Scientist: The target is a DUF5675 domain-containing protein from Orenia, possibly just one domain of it: MNEIRVIRKEESEESILGEIYVDGEKVGYTLERTWKNNLPNESCIPPGEYKAFIKKKETSRWSYDVIQLEDVFKRTAIQIHVGNYPDDTQGCILVGKGKGKDAVWSSRDAFEELMSKIDSEELKVIVEYDNKKKRG

The starting nanobody is: QVKLEESGGGLVQAGRSLRLSCAASEHFSTFSMIGWFRQAPGKERESVAVIRISRDKTSYADSVKGRFTISRDNAKKTLYLQMNSLKPEDTAVYYCAAEDKDEDGRASWGQGTQVTVSS

Modelled complex:
Amino acid sequence: MNEIRVIRKEESEESILGEIYVDGEKVGYTLERTWKNNLPNESCIPPGEYKAFIKKKETSRWSYDVIQLEDVFKRTAIQIHVGNYPDDTQGCILVGKGKGKDAVWSSRDAFEELMSKIDSEELKVIVEYDNKKKRG
Amino acid sequence: QVKLEESGGGLVQAGRSLRLSCAASEHFSTFSMIGWFRQAPGKERESVAVIRISRDKTSYADSVKGRFTISRDNAKKTLYLQMNSLKPEDTAVYYCAAEDKDEDGRASWGQGTQVTVSS
């Protein structure tokens, strides 16, 4: 089983920037929308552990295979896919090799690297906030 | 593959200005974004200033906002970074990067140009 871990690091009014790991190895950065009470099409998803699978391009709106999360509370079609900005997603997780102000960069390069590290039919995606360190 | 070539780096005293240029081998209309990035020794590469071509939007890192200005000349296929009020913490290798707007989402990077700001 491959484990994808998304660690949410920085939040602005527009987005959440984070880091993404596969089996403990950092692949790059993530970009999500901010939390809007899990509202479909507007909010990032709740933190948690999700089973996931590779959704083949032949059954998808995408021209490439994507990672789809299963059983996301009150959400459907939550995926990890290519995109650089918050308006490229309606609650899915975007990946990049670099980050900037409310953006990730080189999203397809990052996504291809991510996919290259998946070699199991069993896949899970863990979404969490950075360690709850004391302020200061 | 788009080719990007930076120029204009060098050694400069704090408080002074420097202008970087990046010549692209393709017209900017083929890009979804083009921008300036930098990497200081022992640090991760960070975005400095980026133009989202399709949205005609410009963004700056907080650390350079108000001091740096990104601009472009479409006819010359050249991107610029005007760096005013330079500080020693601006010392880094500066890279030009662009992403193709067609589905690739792939970045092309220049070789980088060194900017060193002495106190």
């Amino acid at each position: 089983m491959n484990e994808i871990r998304v660690i949410r690091k920085e939040e602005s009014e527009e987005s959440i920037l984070g880091e993404i790991y596969v089996d403990g190895e950092k692949v790059g950065y993530t970009l999500e929308r901010t939390w809007k009470n899990n509202l479909p099409n507007e909010s990032c998803i709740p933190p948690g552990e999700y089973k996931a699978f590779i959704k083949k391009k032949e059954t998808s709106r995408w021209s490439y295979d994507v990672i789809q999360l299963e059983d996301v509370f009150k959400r459907t079609a939550i995926q990890i896919h290519v995109g650089n900005y918050p308006d490229d997603t309606q609650g899915c997780i975007l990946v990049g090799k670099g980050k900037g102000k409310d953006a990730v960069w080189s999203s397809r390069d990052a996504f291809e690297e991510l996919m290259s590290k998946i070699d199991s039919e069993e896949l899970k995606v863990i979404v969490e906030y950075d360690n709850k360190k004391k302020r200061g | 593959q788009v080719k990007l070539e930076e120029s204009g780096g060098g050694l400069v005293q704090a408080g002074r200005s420097l202008r970087l240029s990046c010549a692209a081998s393709e017209h900017f209309s083929t890009f979804s974004m083009i921008g300036w990035f930098r990497q200081a020794p022992g640090k991760e590469r960070e975005s400095v200033a980026v133009i989202r071509i399709s949205r005609d939007k410009t963004s700056y890192a907080d650390s350079v906002k108000g001091r740096f200005t990104i601009s472009r000349d479409n006819a010359k296929k050249t991107l610029y970074l005007q760096m005013n009020s330079l500080k020693p913490e601006d010392t880094a290798v500066y890279y030009c990067a662009a992403e193709d707007k067609d589905e690739d989402g792939r970045a092309s990077w220049g070789q980088g140009t060194q900017v060193t700001v002495s106190s």

How does it sit?

Colleague: All structures and binding effects here are computed, not measured. With each chain numbered sequentially, the binder's Met33, Phe37 and Val50 lie against the target's Trp105. Its CDR2 residues Arg52 and Arg55 form salt bridges with target Asp87, while CDR3 runs along target residues 106 to 112. From the framework, Glu44 reaches target Tyr29 and Asp62 reaches target Lys101.

Scientist: With that as the baseline, what does Met33Leu in CDR1 do?

Colleague: It is predicted to be tolerated. Leucine keeps methionine's contact with target Trp105 and also touches Tyr85, but this hydrophobic exchange brings no clear gain, so the baseline stays.

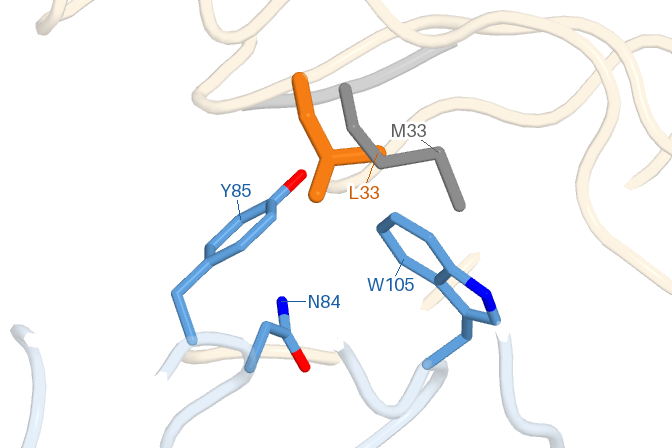
Met33Leu near target Tyr85 and Trp105, with the old side chain gray, the new one orange and target residues blue. In every panel, a dashed line is a polar contact in that particular model; a bond that most other predictions lack is treated as absent in the text.

Scientist: And Arg106Asp in CDR3?

Colleague: That is expected to hurt. The arginine rests against target Arg108 and pairs with Asp109 and Glu112. Aspartate gives no reliable pose, plausibly because it brings negative charge to those two acids.

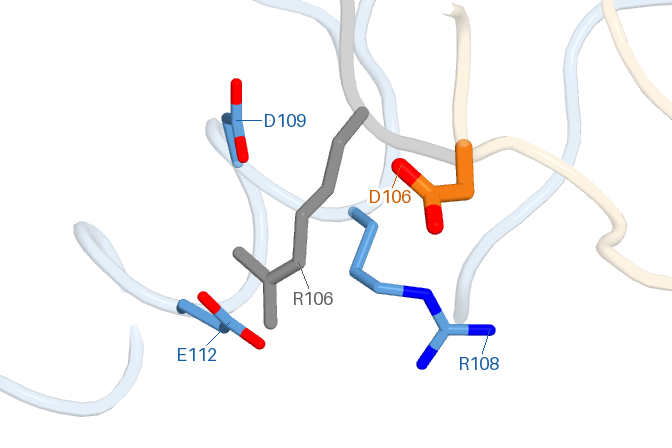
Arg106Asp beside target Arg108, Asp109 and Glu112.

Scientist: What about Arg52Tyr in CDR2?

Colleague: Predicted binding is about unchanged, so it isn't kept. Tyrosine loses the salt bridge to target Asp87, but still lies against Tyr85 and adds Ala103. Binder Asp104 loses a backbone hydrogen bond to target Arg108, while Arg55 gains contact with target Tyr85, and Ala97 and Glu99 with target Trp105. The extra packing may offset the losses.

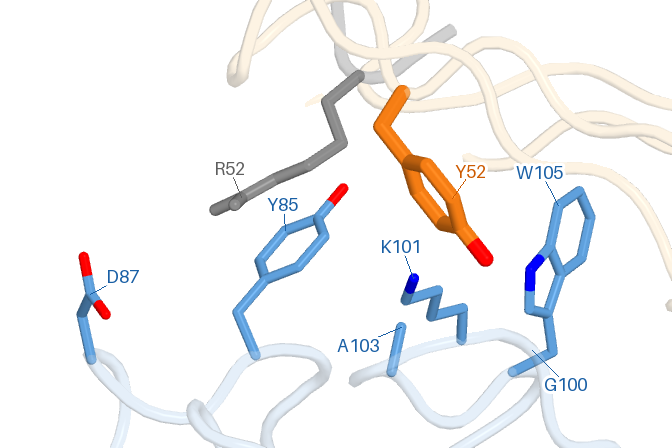
Arg52Tyr with target Tyr85, Asp87 and Ala103.

Scientist: The next step is Met33Gln.

Colleague: The modelled interface improves greatly, and this becomes the baseline. Glutamine retains the contact with target Trp105, and both touches and hydrogen-bonds to Tyr85. Leucine touched both rings without benefit, which suggests the polar amide makes the difference. Binder Ser59 also meets target Lys101, and Ala97 and Glu99 settle against target Trp105.

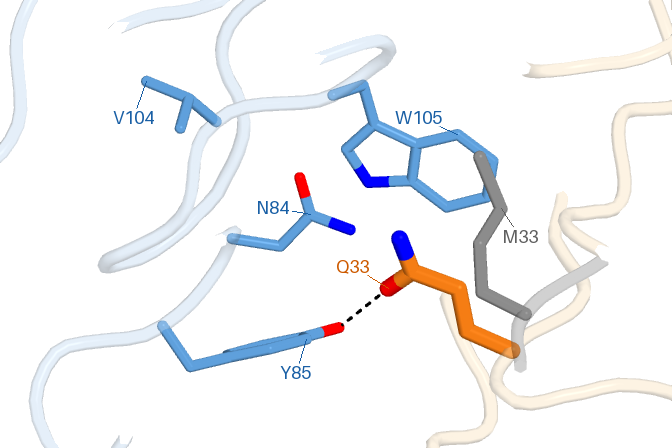
Met33Gln with target Tyr85 and Trp105.

Scientist: How does Glu99Asp in CDR3 fare?

Colleague: It is a poorer predicted binder. Aspartate keeps the contact with target Trp105 and the hydrogen bond to the Ser106 backbone, but loses the one to Asn84, probably because it is one carbon shorter. Binder Gln33 gains a bond to the target's Val104 backbone, but Asp104 and Ala107 lose their contacts with target Arg108 and Trp105, respectively.

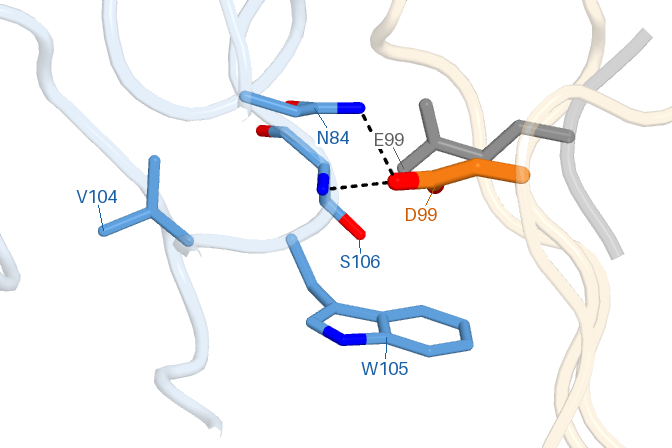
Glu99Asp near target Asn84, Trp105 and Ser106.

Scientist: And Val50Ile in CDR2?

Colleague: The modelled interface deteriorates sharply. Both residues lie against target Trp105, and the only loss is binder Ser59's contact with target Lys101. The extra carbon may crowd a snug site, though the contacts don't explain so large a drop.

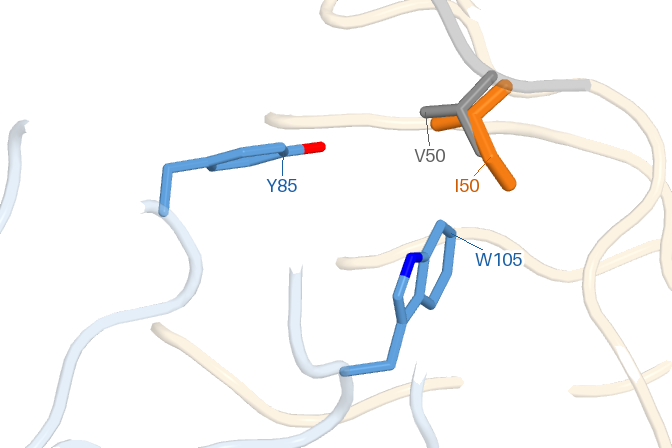
Val50Ile beside target Tyr85 and Trp105.

Scientist: What happens with Arg52Lys?

Colleague: It is predicted to be very damaging. In this baseline, arginine touches target Tyr85 and pairs with both Asp87 and Asp88, whereas lysine yields no dependable pose. Positive charge alone seems insufficient. Arginine's flat guanidinium group, like tyrosine's ring, may suit the surface of Tyr85.

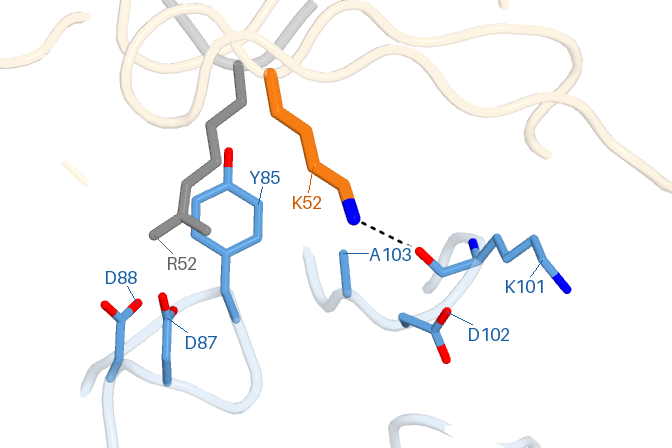
Arg52Lys near target Tyr85, Asp87 and Asp88.

Scientist: What about Gly105Phe in CDR3?

Colleague: That is expected to help, and it joins Gln33 in the baseline. Glycine offers only backbone hydrogen bonds, to target Ser107, Arg108 and Asp109. Phenylalanine keeps the first two and lays its ring on the target's Val82, Gly83 and Asn84, probably gaining by covering that loop. Binder Ala107 adds a backbone hydrogen bond to target Ser106.

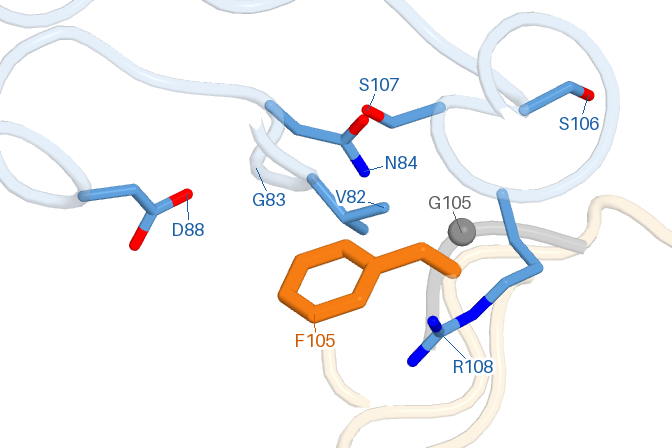
Gly105Phe with target Val82, Gly83, Asn84, Ser107 and Arg108.

Scientist: And Ile34Gly in CDR1?

Colleague: It makes a poorer predicted binder. Either residue only grazes target Trp105, yet binder Asp62 loses its salt bridge with target Lys101. Position 34 usually points into a nanobody's core, so glycine may weaken the support beneath the binding surface.

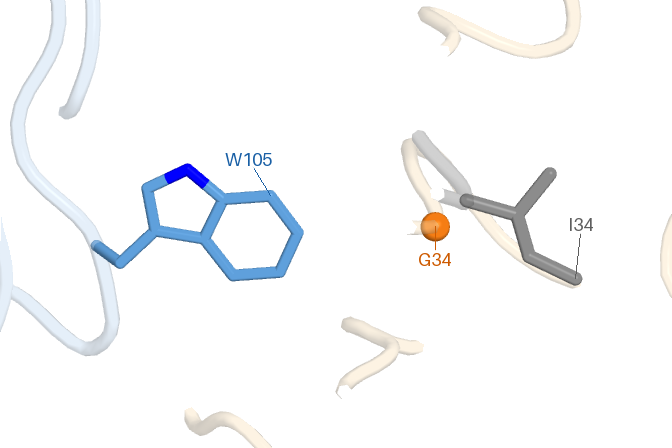
Ile34Gly near target Trp105.

Scientist: How does Arg52Gly do?

Colleague: It is expected to hurt badly. Removing the side chain gives up both target Tyr85 and Asp87, and binder Ala107 loses its bond to target Ser106. Binder Arg55 now touches Tyr85, and Ser47 forms a backbone bond with target Lys99, but these apparently cannot compensate.

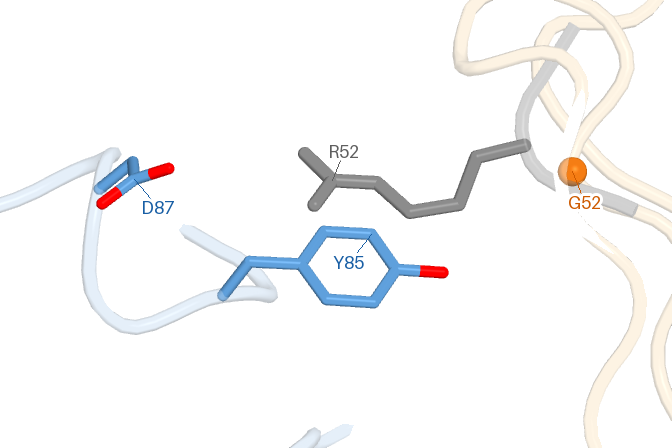
Arg52Gly with target Tyr85 and Asp87.

Scientist: What of Ala98Pro, at the base of CDR3?

Colleague: This mutation is predicted to be severely damaging. Alanine only brushes target Trp105, yet proline leaves no trustworthy pose. Proline restricts the backbone and lacks an amide hydrogen, so it may distort the approach to the loop.

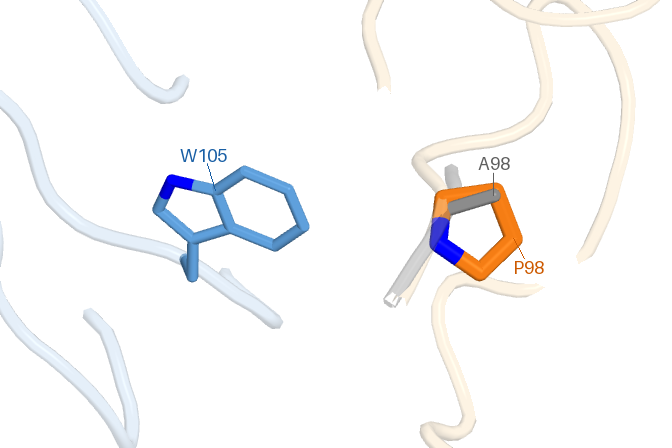
Ala98Pro near target Trp105, with the variant laid onto the earlier design's pose.

Scientist: And Arg52Leu?

Colleague: It is a far poorer predicted binder. Leucine still touches target Tyr85 but cannot pair with Asp87, and binder Ala107 again loses its bond to target Ser106. Tyrosine was tolerated without that salt bridge, although in the starting design, so leucine may also lack the necessary reach or flat surface.

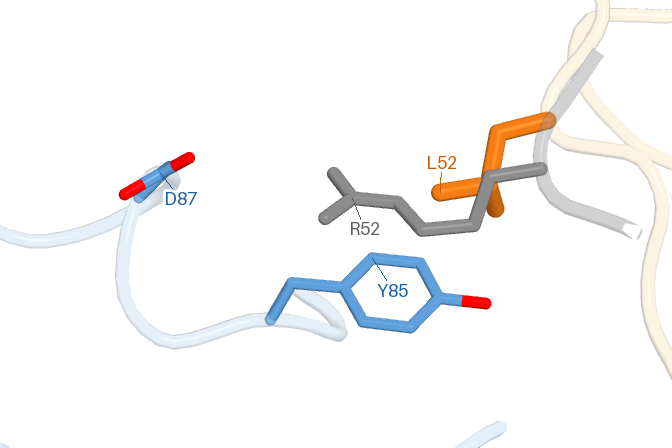
Arg52Leu beside target Tyr85 and Asp87.

Scientist: What does Ser32Asn in CDR1 do?

Colleague: It is predicted to be highly advantageous, and is carried forward with Gln33 and Phe105. Serine has no consistent target contact, and asparagine only skims target Asn84. Neighbouring Gln33 gains a hydrogen bond to the target's Val104 backbone, while binder Glu44 loses a salt bridge to target Lys26. Asparagine may help position CDR1, but the contacts leave the size of the gain unexplained.

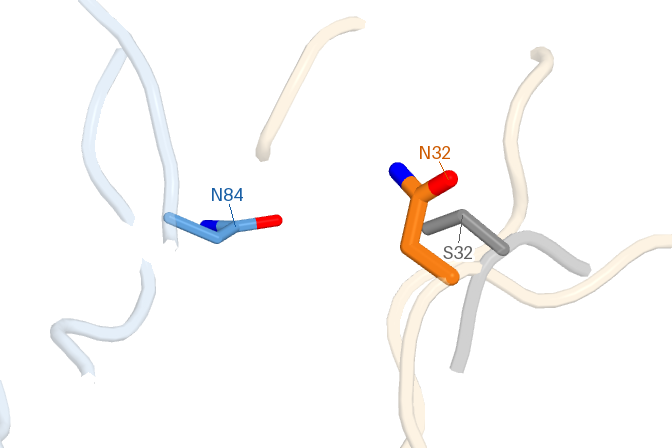
Ser32Asn near target Asn84.

Scientist: Then Ala97Arg, where CDR3 begins?

Colleague: The modelled interface deteriorates drastically. Alanine sits against target Trp105, and with arginine no convincing pose emerges. There is probably no room for a long, charged side chain beside that ring.

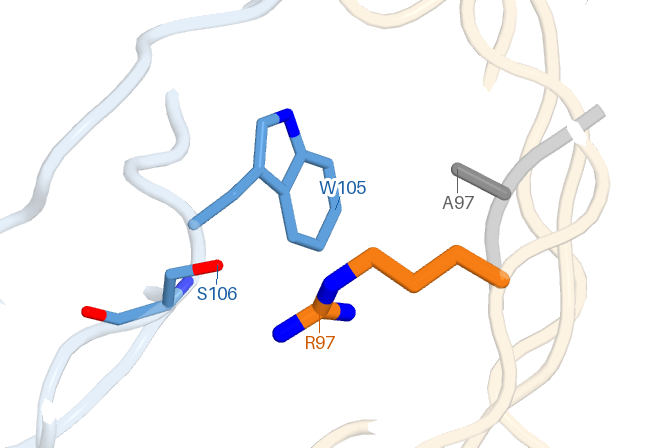
Ala97Arg beside target Trp105 and Ser106.

Scientist: How about Arg106Gly?

Colleague: That is expected to hurt a great deal. Glycine loses the salt bridges to target Asp109 and Glu112 and hardly meets Arg108. Binder Arg52 picks up target Asp88, and Ala107 touches target Ser106, without rescuing it. Together with the aspartate result, this suggests that arginine's salt bridges outweigh any repulsion from target Arg108.

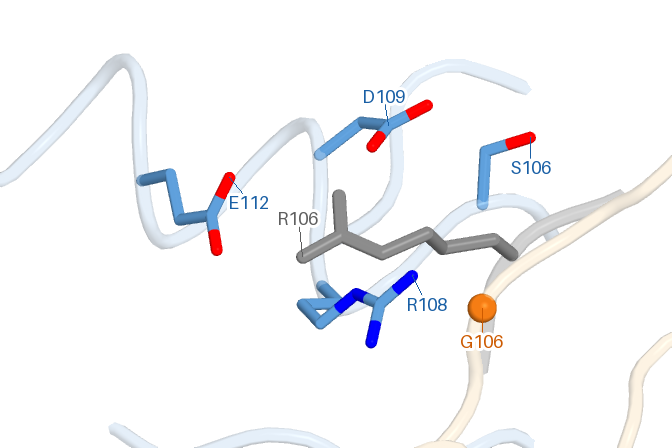
Arg106Gly with target Arg108, Asp109 and Glu112.

Scientist: And Arg52Ile?

Colleague: It is a much poorer predicted binder. Like leucine, isoleucine keeps contact with target Tyr85 and forfeits the Asp87 salt bridge. Binder Asp104 also comes away from target Arg108. A branched hydrocarbon again seems a poor match for this aromatic and acidic patch.

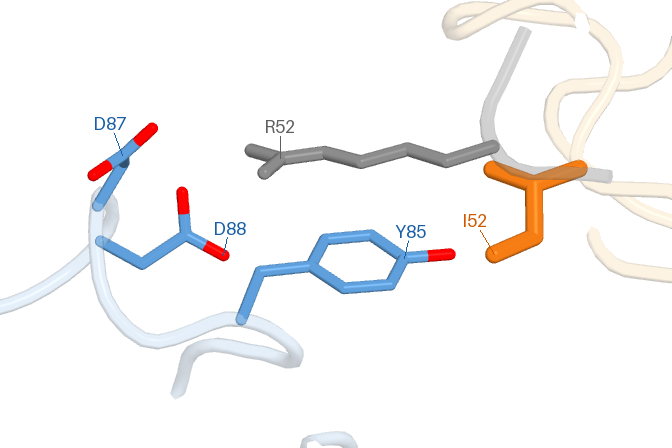
Arg52Ile near target Tyr85, Asp87 and Asp88.

Scientist: Which design is best overall?

Colleague: The one combining Met33Gln, Gly105Phe and Ser32Asn. It is a far better predicted binder than the start, and its interface is modelled with confidence. Its sequence is: QVKLEESGGGLVQAGRSLRLSCAASEHFSTFNQIGWFRQAPGKERESVAVIRISRDKTSYADSVKGRFTISRDNAKKTLYLQMNSLKPEDTAVYYCAAEDKDEDFRASWGQGTQVTVSS

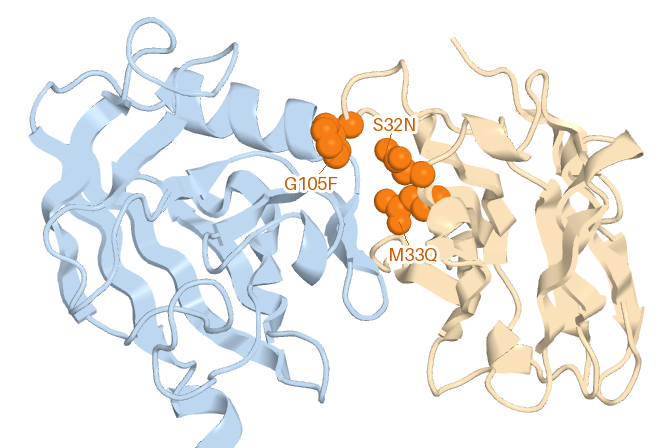
The final complex, with the target pale blue, the binder pale orange and the side chains that differ from the start as orange spheres.

Scientist: So what does this target want from a binder?

Colleague: The predictions favor a close fit around the target's Trp105, made by binder Gln33, Phe37, Val50, Ala97 and Glu99, with positions 50 and 97 kept small. They favor polar groups that reach the neighbouring loop: glutamine at 33 for target Tyr85, glutamate at 99 for target Asn84, and asparagine at 32, though its role is unclear. Phenylalanine at binder position 105 covers target residues 82 to 84 while its backbone bonds to Ser107 and Arg108.

The target's acidic patches favor arginine, at binder position 52 for Asp87 and at 106 for Asp109 and Glu112. Tyrosine is the only tolerated substitute seen at 52, and only the starting design tests it. The predictions argue against lysine, glycine, leucine or isoleucine there, aspartate or glycine at 106, and a shorter acid at 99. They also disfavor extra bulk at 50 or 97, glycine at 34 and proline at 98, even though those two positions scarcely touch the target.